# Mutating a minibinder against TsaE

The target is the tRNA threonylcarbamoyladenosine biosynthesis protein TsaE from the Parcubacteria group.

Target sequence: MISKSVEETKKIARDFAKSVAPVAAPGASAGHATIIALRGDLGSGKTTFAKSFAEAIGLSPDDVTSPTFVIEKRFDIGDHAHFRRFIHIDAYRLEKPEEIERLGWRETSADPANLILVEWPENLGAALPEDAIRISFKFIDENTREIVFN

Starting binder sequence: QNEDERMMEILRRFAKRYVARELGIDPDDSEYAKIFEISADLDEDGYLIRLRDPRGIEWIFFFPPQ

The predicted pose of the binder on its target:
Amino acid sequence: MISKSVEETKKIARDFAKSVAPVAAPGASAGHATIIALRGDLGSGKTTFAKSFAEAIGLSPDDVTSPTFVIEKRFDIGDHAHFRRFIHIDAYRLEKPEEIERLGWRETSADPANLILVEWPENLGAALPEDAIRISFKFIDENTREIVFN
Amino acid sequence: QNEDERMMEILRRFAKRYVARELGIDPDDSEYAKIFEISADLDEDGYLIRLRDPRGIEWIFFFPPQ
Repeated sequence: MISKSVEETKKIARDFAKSVAPVAAPGASAGHATIIALRGDLGSGKTTFAKSFAEAIGLSPDDVTSPTFVIEKRFDIGDHAHFRRFIHIDAYRLEKPEEIERLGWRETSADPANLILVEWPENLGAALPEDAIRISFKFIDENTREIVFN
Repeated sequence: QNEDERMMEILRRFAKRYVARELGIDPDDSEYAKIFEISADLDEDGYLIRLRDPRGIEWIFFFPPQ
């Protein structure tokens, strides 16, 4: 889809946030974390999307920042209809996919109470589950971005 | 080993002050003491420091090896 303004990108993010729910009820054997993978270069609208997504689930958009050394932030969202924890991971500085395991990724990605937003998902390699919700962002021109849900 | 311990101490202080600065917490404020260390680990891939801020938000810092 094409976004022609920051406000359109924000609306796309808010609408998506309303639709996100776990695949299975708590305790189901097939359940796992809901993982949203944001791929795109600087200036692609990814940050605007991430901040508006976080705001739509009850967090401050100012808390969704990825300064160089902060690789993960974990938020208690226990009043959310479906999830108990929001986890923001910026994998920009990961050099090897294996490094994500130091964050307890196996356990974190298996927990259906977790809503996980991953920036720079290409740095996770095979650690990113096949069924992660992948959203790609492309800069087109000053006011225009392309946003693709796969 | 002594260099790794000194660097870990520097990075622990840096991480705590970084969280405080982002939250607008003065180091002399009583809230500063509520930035708790959950863990701090070093392996061949670098330093991993996990803190919990006064709102309950966890911050995980990763610093590459020397």

Every structure and outcome here comes from prediction, with no laboratory measurement behind it.

## D45E+E58K

The calculation disfavors D45E+E58K relative to the starting binder, our first template. In a binder loop, D45 lies against the target's E99, and glutamate preserves that pairing of like charges. On binder strand 3, K58 keeps the backbone hydrogen bond to target R74 but loses the packing E58 had there. Putting a positive charge beside an arginine may be the cost, though the mutations are not tested separately.

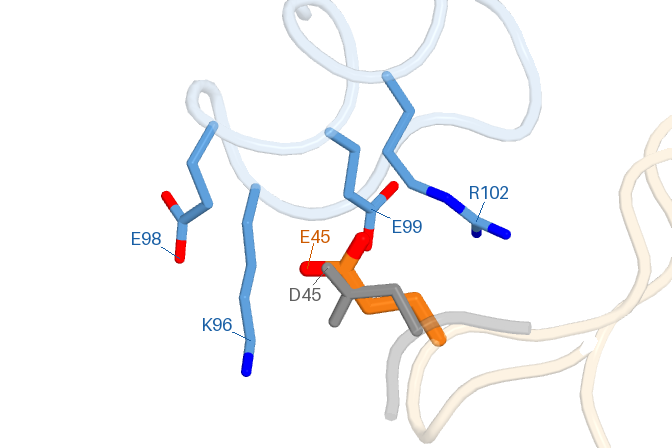
D45E near target E99 and R102, with the old side chain gray, the new one orange and target residues blue. Here and below, any dashes link polar atoms that lie close in one sampled model; only those that persist from model to model count as bonds in the text.

## L48Y+E58N

L48Y+E58N is also disfavored. On binder strand 2, L48 rests against target R102 and L103; tyrosine trades L103 for I71, and the binder's G46 loses its backbone hydrogen bond to R102. The larger ring may disturb this corner. Meanwhile, N58 holds target R74 through the backbone alone.

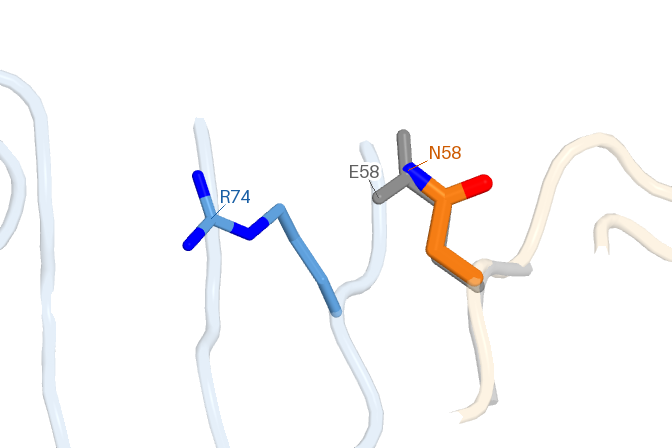
E58N beside target R74.

## F61N+F62M

With F61N+F62M, the calculation again prefers the template. On binder strand 3, F61 covers target F69 and V70, whereas the small, polar asparagine reaches only V70. M62 still touches target I71 but lacks the backbone hydrogen bond F62 made to F69. A looser hold on that exposed aromatic residue plausibly explains the result.

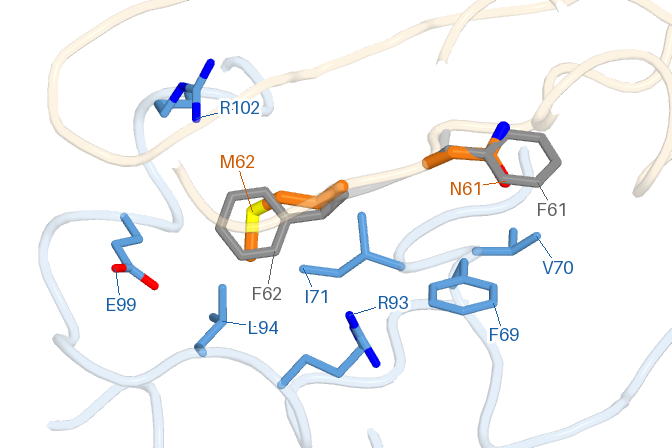
F61N and F62M near target F69, V70 and I71.

## D45E+R50K+P64A

D45E+R50K+P64A is strongly disfavored, and the model cannot place the binder reliably. In the template, D45 sits by target E99, R50 on strand 2 is near target R74, and the loop residue P64 grazes target R93. Both charged positions keep their sign, and removing proline may loosen the backbone, but these contacts do not explain so large a drop.

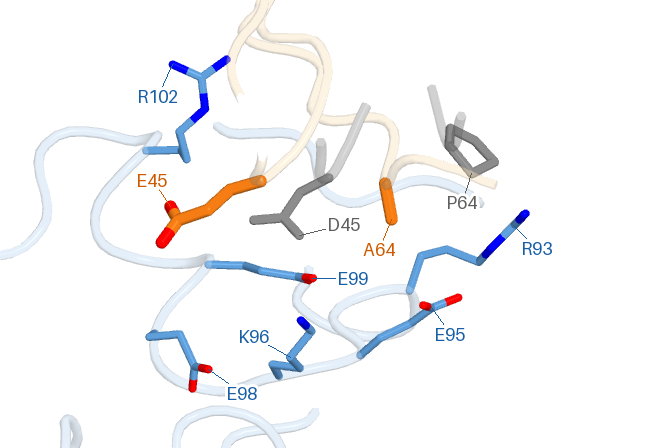
D45E and P64A, with target R93, E99 and R102.

## D43Y+I57E

The calculation strongly disfavors D43Y+I57E, leaving the binding mode uncertain. D43, on binder strand 1, forms a salt bridge with target R102 that tyrosine cannot make. I57, on strand 3, leans on target F75, whose ring is a poor partner for a carboxylate. Either mismatch could be responsible.

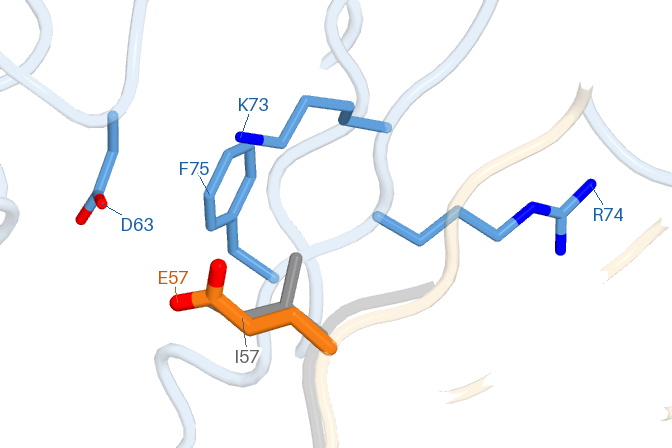
I57E near target F75 and D63.

## D43N+G56Q+E58R

D43N+G56Q+E58R is heavily disfavored too, with no dependable arrangement of the complex. Asparagine removes the charge that pairs with target R102. Glutamine adds bulk at a strand 3 glycine that only brushes target R74, and R58 brings a positive charge to that same arginine. The binder probably becomes less complementary to both basic residues.

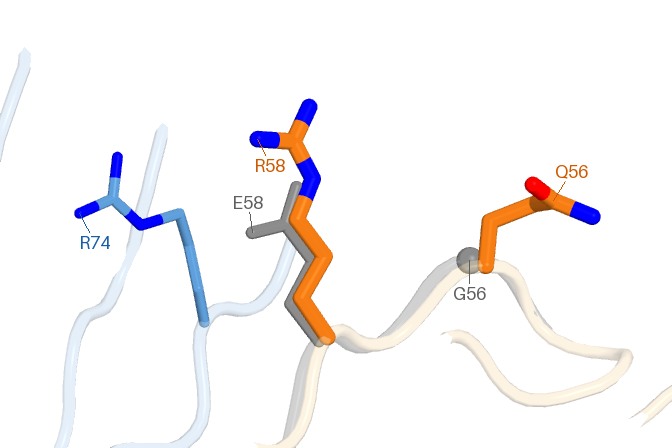
G56Q and E58R beside target R74.

## R50W+F63W

The variant R50W+F63W is disfavored. Replacing R50 removes a like charge near target R74, but W50 finds no lasting contact. On strand 3, W63 loses the contact F63 had with target F69, and the binder's I60 stops packing against target I71. A bigger ring does not necessarily cover more of the target.

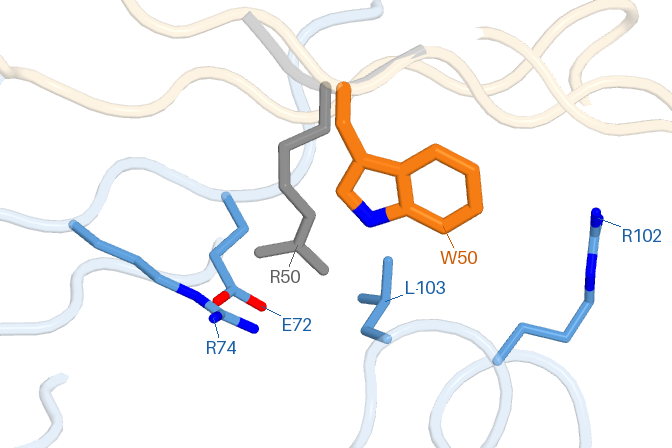
R50W near target E72 and R74.

## G46E+I57L+I60R

For G46E+I57L+I60R, the calculation is strongly unfavorable and yields no trustworthy placement. In the template, G46 on strand 2 hydrogen-bonds to target R102 through its backbone, and I57 touches target F75. I60 sits mid-strand, pairing its backbone with target I71 and E72 and packing against both. Crowding at 46 or a charge in that snug site at 60 seems likelier to hurt than the conservative leucine.

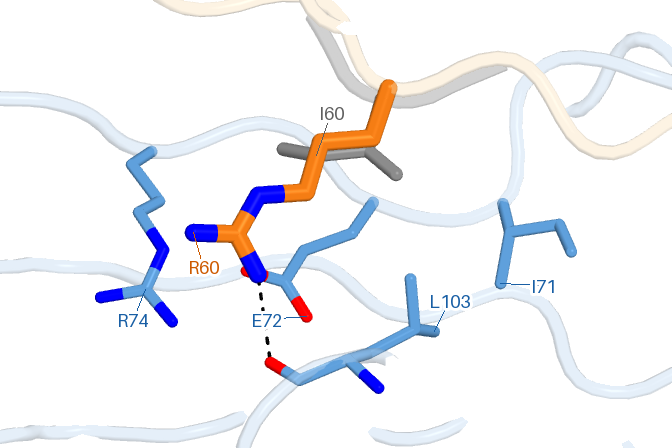
I60R opposite target I71 and E72.

## L42A+E58D+F62L

L42A+E58D+F62L is neither favored nor disfavored, so the template stays. Binder position 42, on strand 1, only skims target R102 with either side chain. D58 loses its packing against target R74 but keeps the negative charge and backbone bond. L62 retains both the backbone bond to target F69 and the contact with I71, suggesting that a ring is unnecessary here.

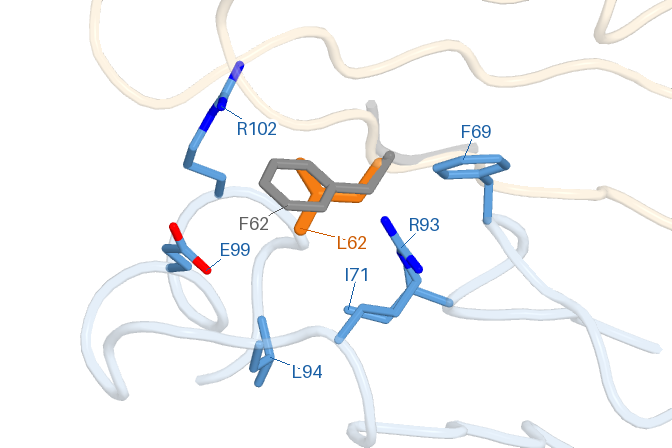
F62L near target F69 and I71.

## L48N+R55Q+F61Y

The calculation comes down heavily against L48N+R55Q+F61Y, and the binder's position is unresolved. Asparagine replaces the leucine that meets target R102 and L103. Glutamine cannot sustain the salt bridge from the binder's loop residue R55 to target D63, and tyrosine adds a hydroxyl near target F69 and V70. Each could cost something, and their shares cannot be separated.

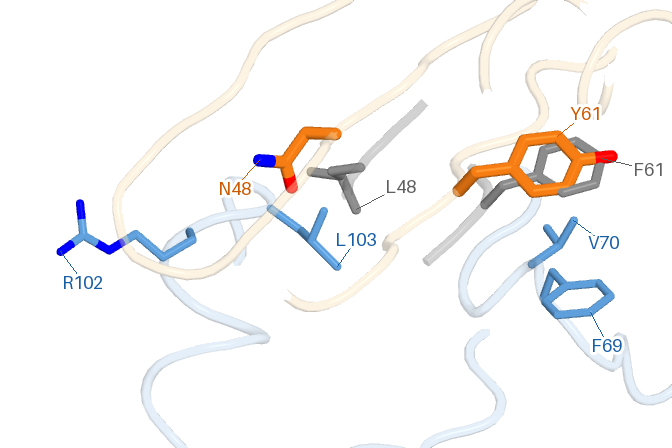
L48N and F61Y, with target F69, V70, R102 and L103.

## Y18V+I57W+F63W

Y18V+I57W+F63W is disfavored by the calculation. On binder helix 1, Y18 rests on target P67, while valine touches F69 instead. W57 reaches beyond target F75 to L59 and D63, but the R55 salt bridge to D63 disappears, and W63 again misses F69. New salt bridges, from binder E22 to target K73 and binder E58 to target R74, apparently do not compensate.

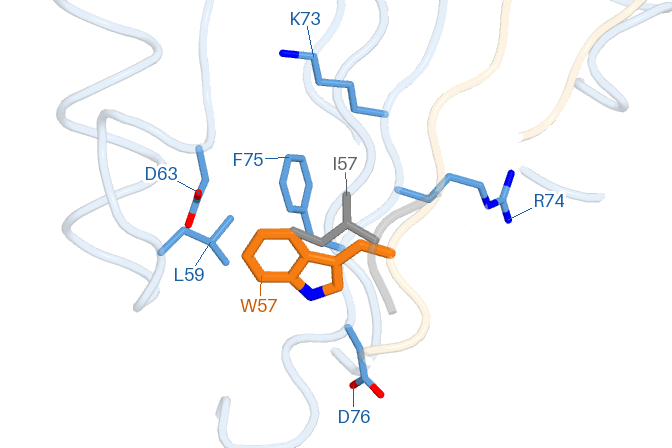
I57W among target L59, D63 and F75.

## E3P+E37P+R50V

The template is also favored over E3P+E37P+R50V. Neither E3 in helix 1 nor E37 in strand 1 holds the target, and nor do the prolines. V50 removes the like charge near target R74, which now forms a salt bridge with binder E58. These contacts do not explain the loss; proline, lacking a backbone NH, may instead strain the binder's fold.

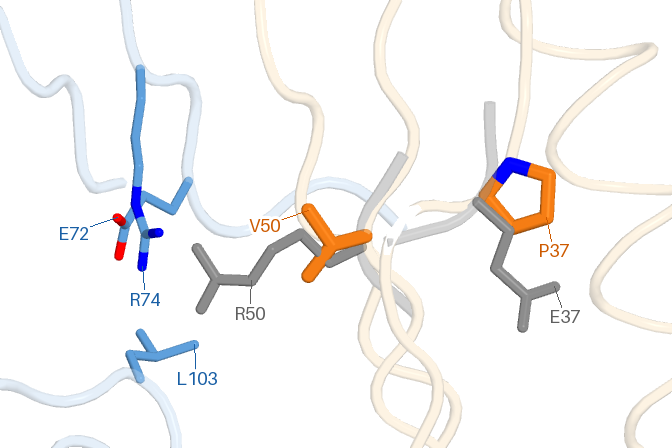
R50V and E37P, with target E72, R74 and L103.

## E22H+D45T

E22H+D45T is favored by the calculation and becomes the template. Threonine keeps the contact with target E99, removes the opposing negative charge and adds a hydrogen bond to target R102. On helix 1, E22 had no lasting contact, while H22 lightly touches target D62, D63 and K73. Binder Y18 also gains F69. Relief of repulsion is an attractive explanation, but neither mutation is isolated.

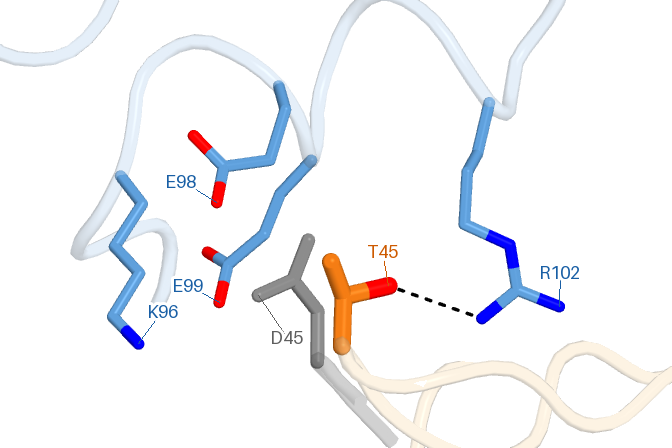
D45T near target E99 and R102.

## D43W+T45W+E58D

Against the new template, D43W+T45W+E58D is disfavored. W43 lies on target R102 and L103 but forfeits the salt bridge, and W45 keeps E99 but drops the hydrogen bond to R102. Binder D41, G46 and L48 also lose interactions with that arginine. Since D58 preserves its contacts with target R74, the dismantled polar network around R102 is the likelier cause.

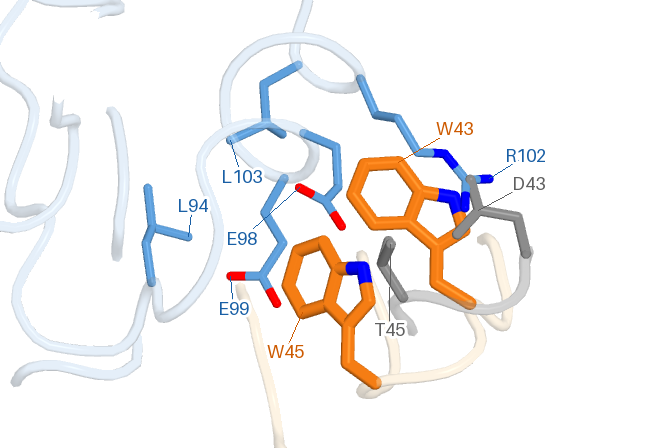
D43W and T45W around target E99, R102 and L103.

## F14Y+Y18S+I57V

The calculation favors F14Y+Y18S+I57V, which takes over as the template. On helix 1, Y14 keeps the contact with target F69, and V57 on strand 3 still meets target F75. Serine gives up Y18's packing against target P67 and F69, only grazing the proline. However, binder H22 and W59 now settle against P67, and P64 against F69. Removing the bulky tyrosine may let this target loop nestle closer.

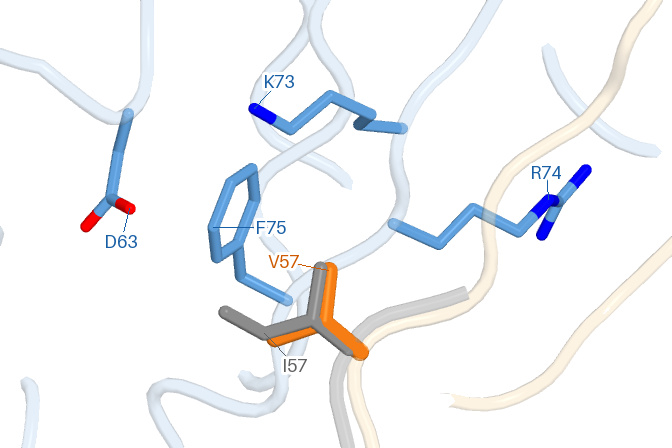
I57V beside target F75.

## A15S+W59I+Q66N

A15S+W59I+Q66N is strongly disfavored. Binder positions 15, in helix 1, and 66, at the C terminus, make no persistent target contact before or after. On strand 3, isoleucine keeps W59's contacts with target V70 and K73 but no longer reaches P67. Target L103 also switches from binder L48 to I60. These modest shifts do not account for the size of the drop.

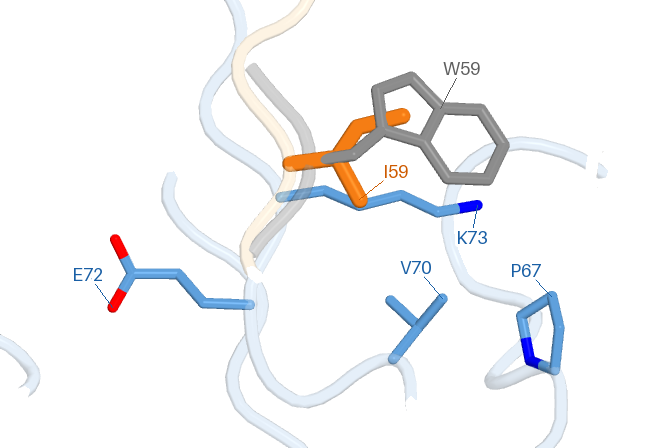
W59I near target P67, V70 and K73.

## W59I+F62A

W59I+F62A leaves the calculation essentially unchanged, and the template is kept. I59 again loses target P67. A62 loses target E99 but retains the I71 contact and the backbone bond to F69. Binder H22 gains target S66, while Y14 loses F69 and D41 loses its backbone bond to R102. W59I is tolerated in this company, so it cannot simply be blamed for the previous result.

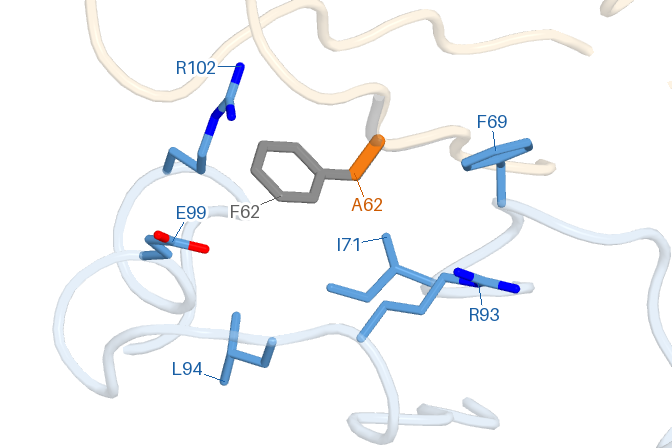
F62A near target F69, I71 and E99.

## The resulting design

The best design carries F14Y+Y18S+E22H+D45T+I57V. It is strongly favored over the starting binder, and its interface is predicted with confidence.

Final binder sequence: QNEDERMMEILRRYAKRSVARHLGIDPDDSEYAKIFEISADLDETGYLIRLRDPRGVEWIFFFPPQ

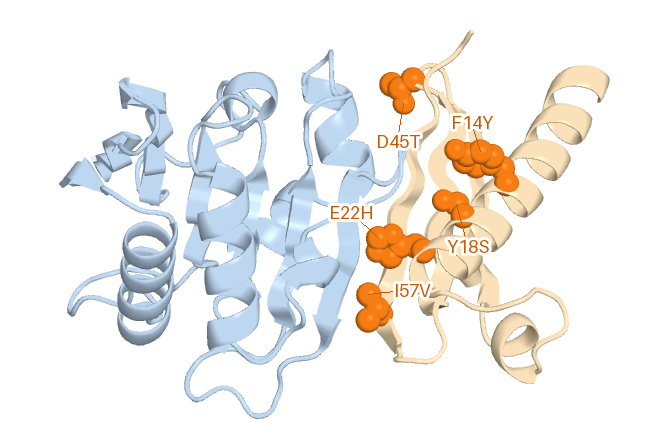
The whole final complex, with the target pale blue, the binder pale orange and the side chains that differ from the start as orange spheres.

## What this target wants from a binder

The predictions favor a binder strand that pairs with the target's F69 to R74 segment, through backbone hydrogen bonds from positions 58, 60 and 62. The best design supports this pairing with hydrophobic side chains: V57 against target F75, I60 against I71, and F61 and F63 against F69. Position 58 appears to suit an acidic residue. Position 62 accepts leucine or alanine, and 59 can accept isoleucine, in the combinations tested.

Around target R102, the calculation favors acidic D41 and D43, glycine at 46 and leucine at 48, with a small, neutral hydrogen-bonding residue at 45 beside target E99. The best design also keeps R55 paired with target D63. On helix 1, an aromatic residue at 14, a small one at 18 and histidine at 22 accommodate the target's T65 to F69 loop.

The predictions argue against removing the charge at 43, putting positive charge at 58 or 60, placing tryptophan at 63, and introducing proline into helices or strands. Every variant combines several mutations, so these preferences for individual positions remain inferences.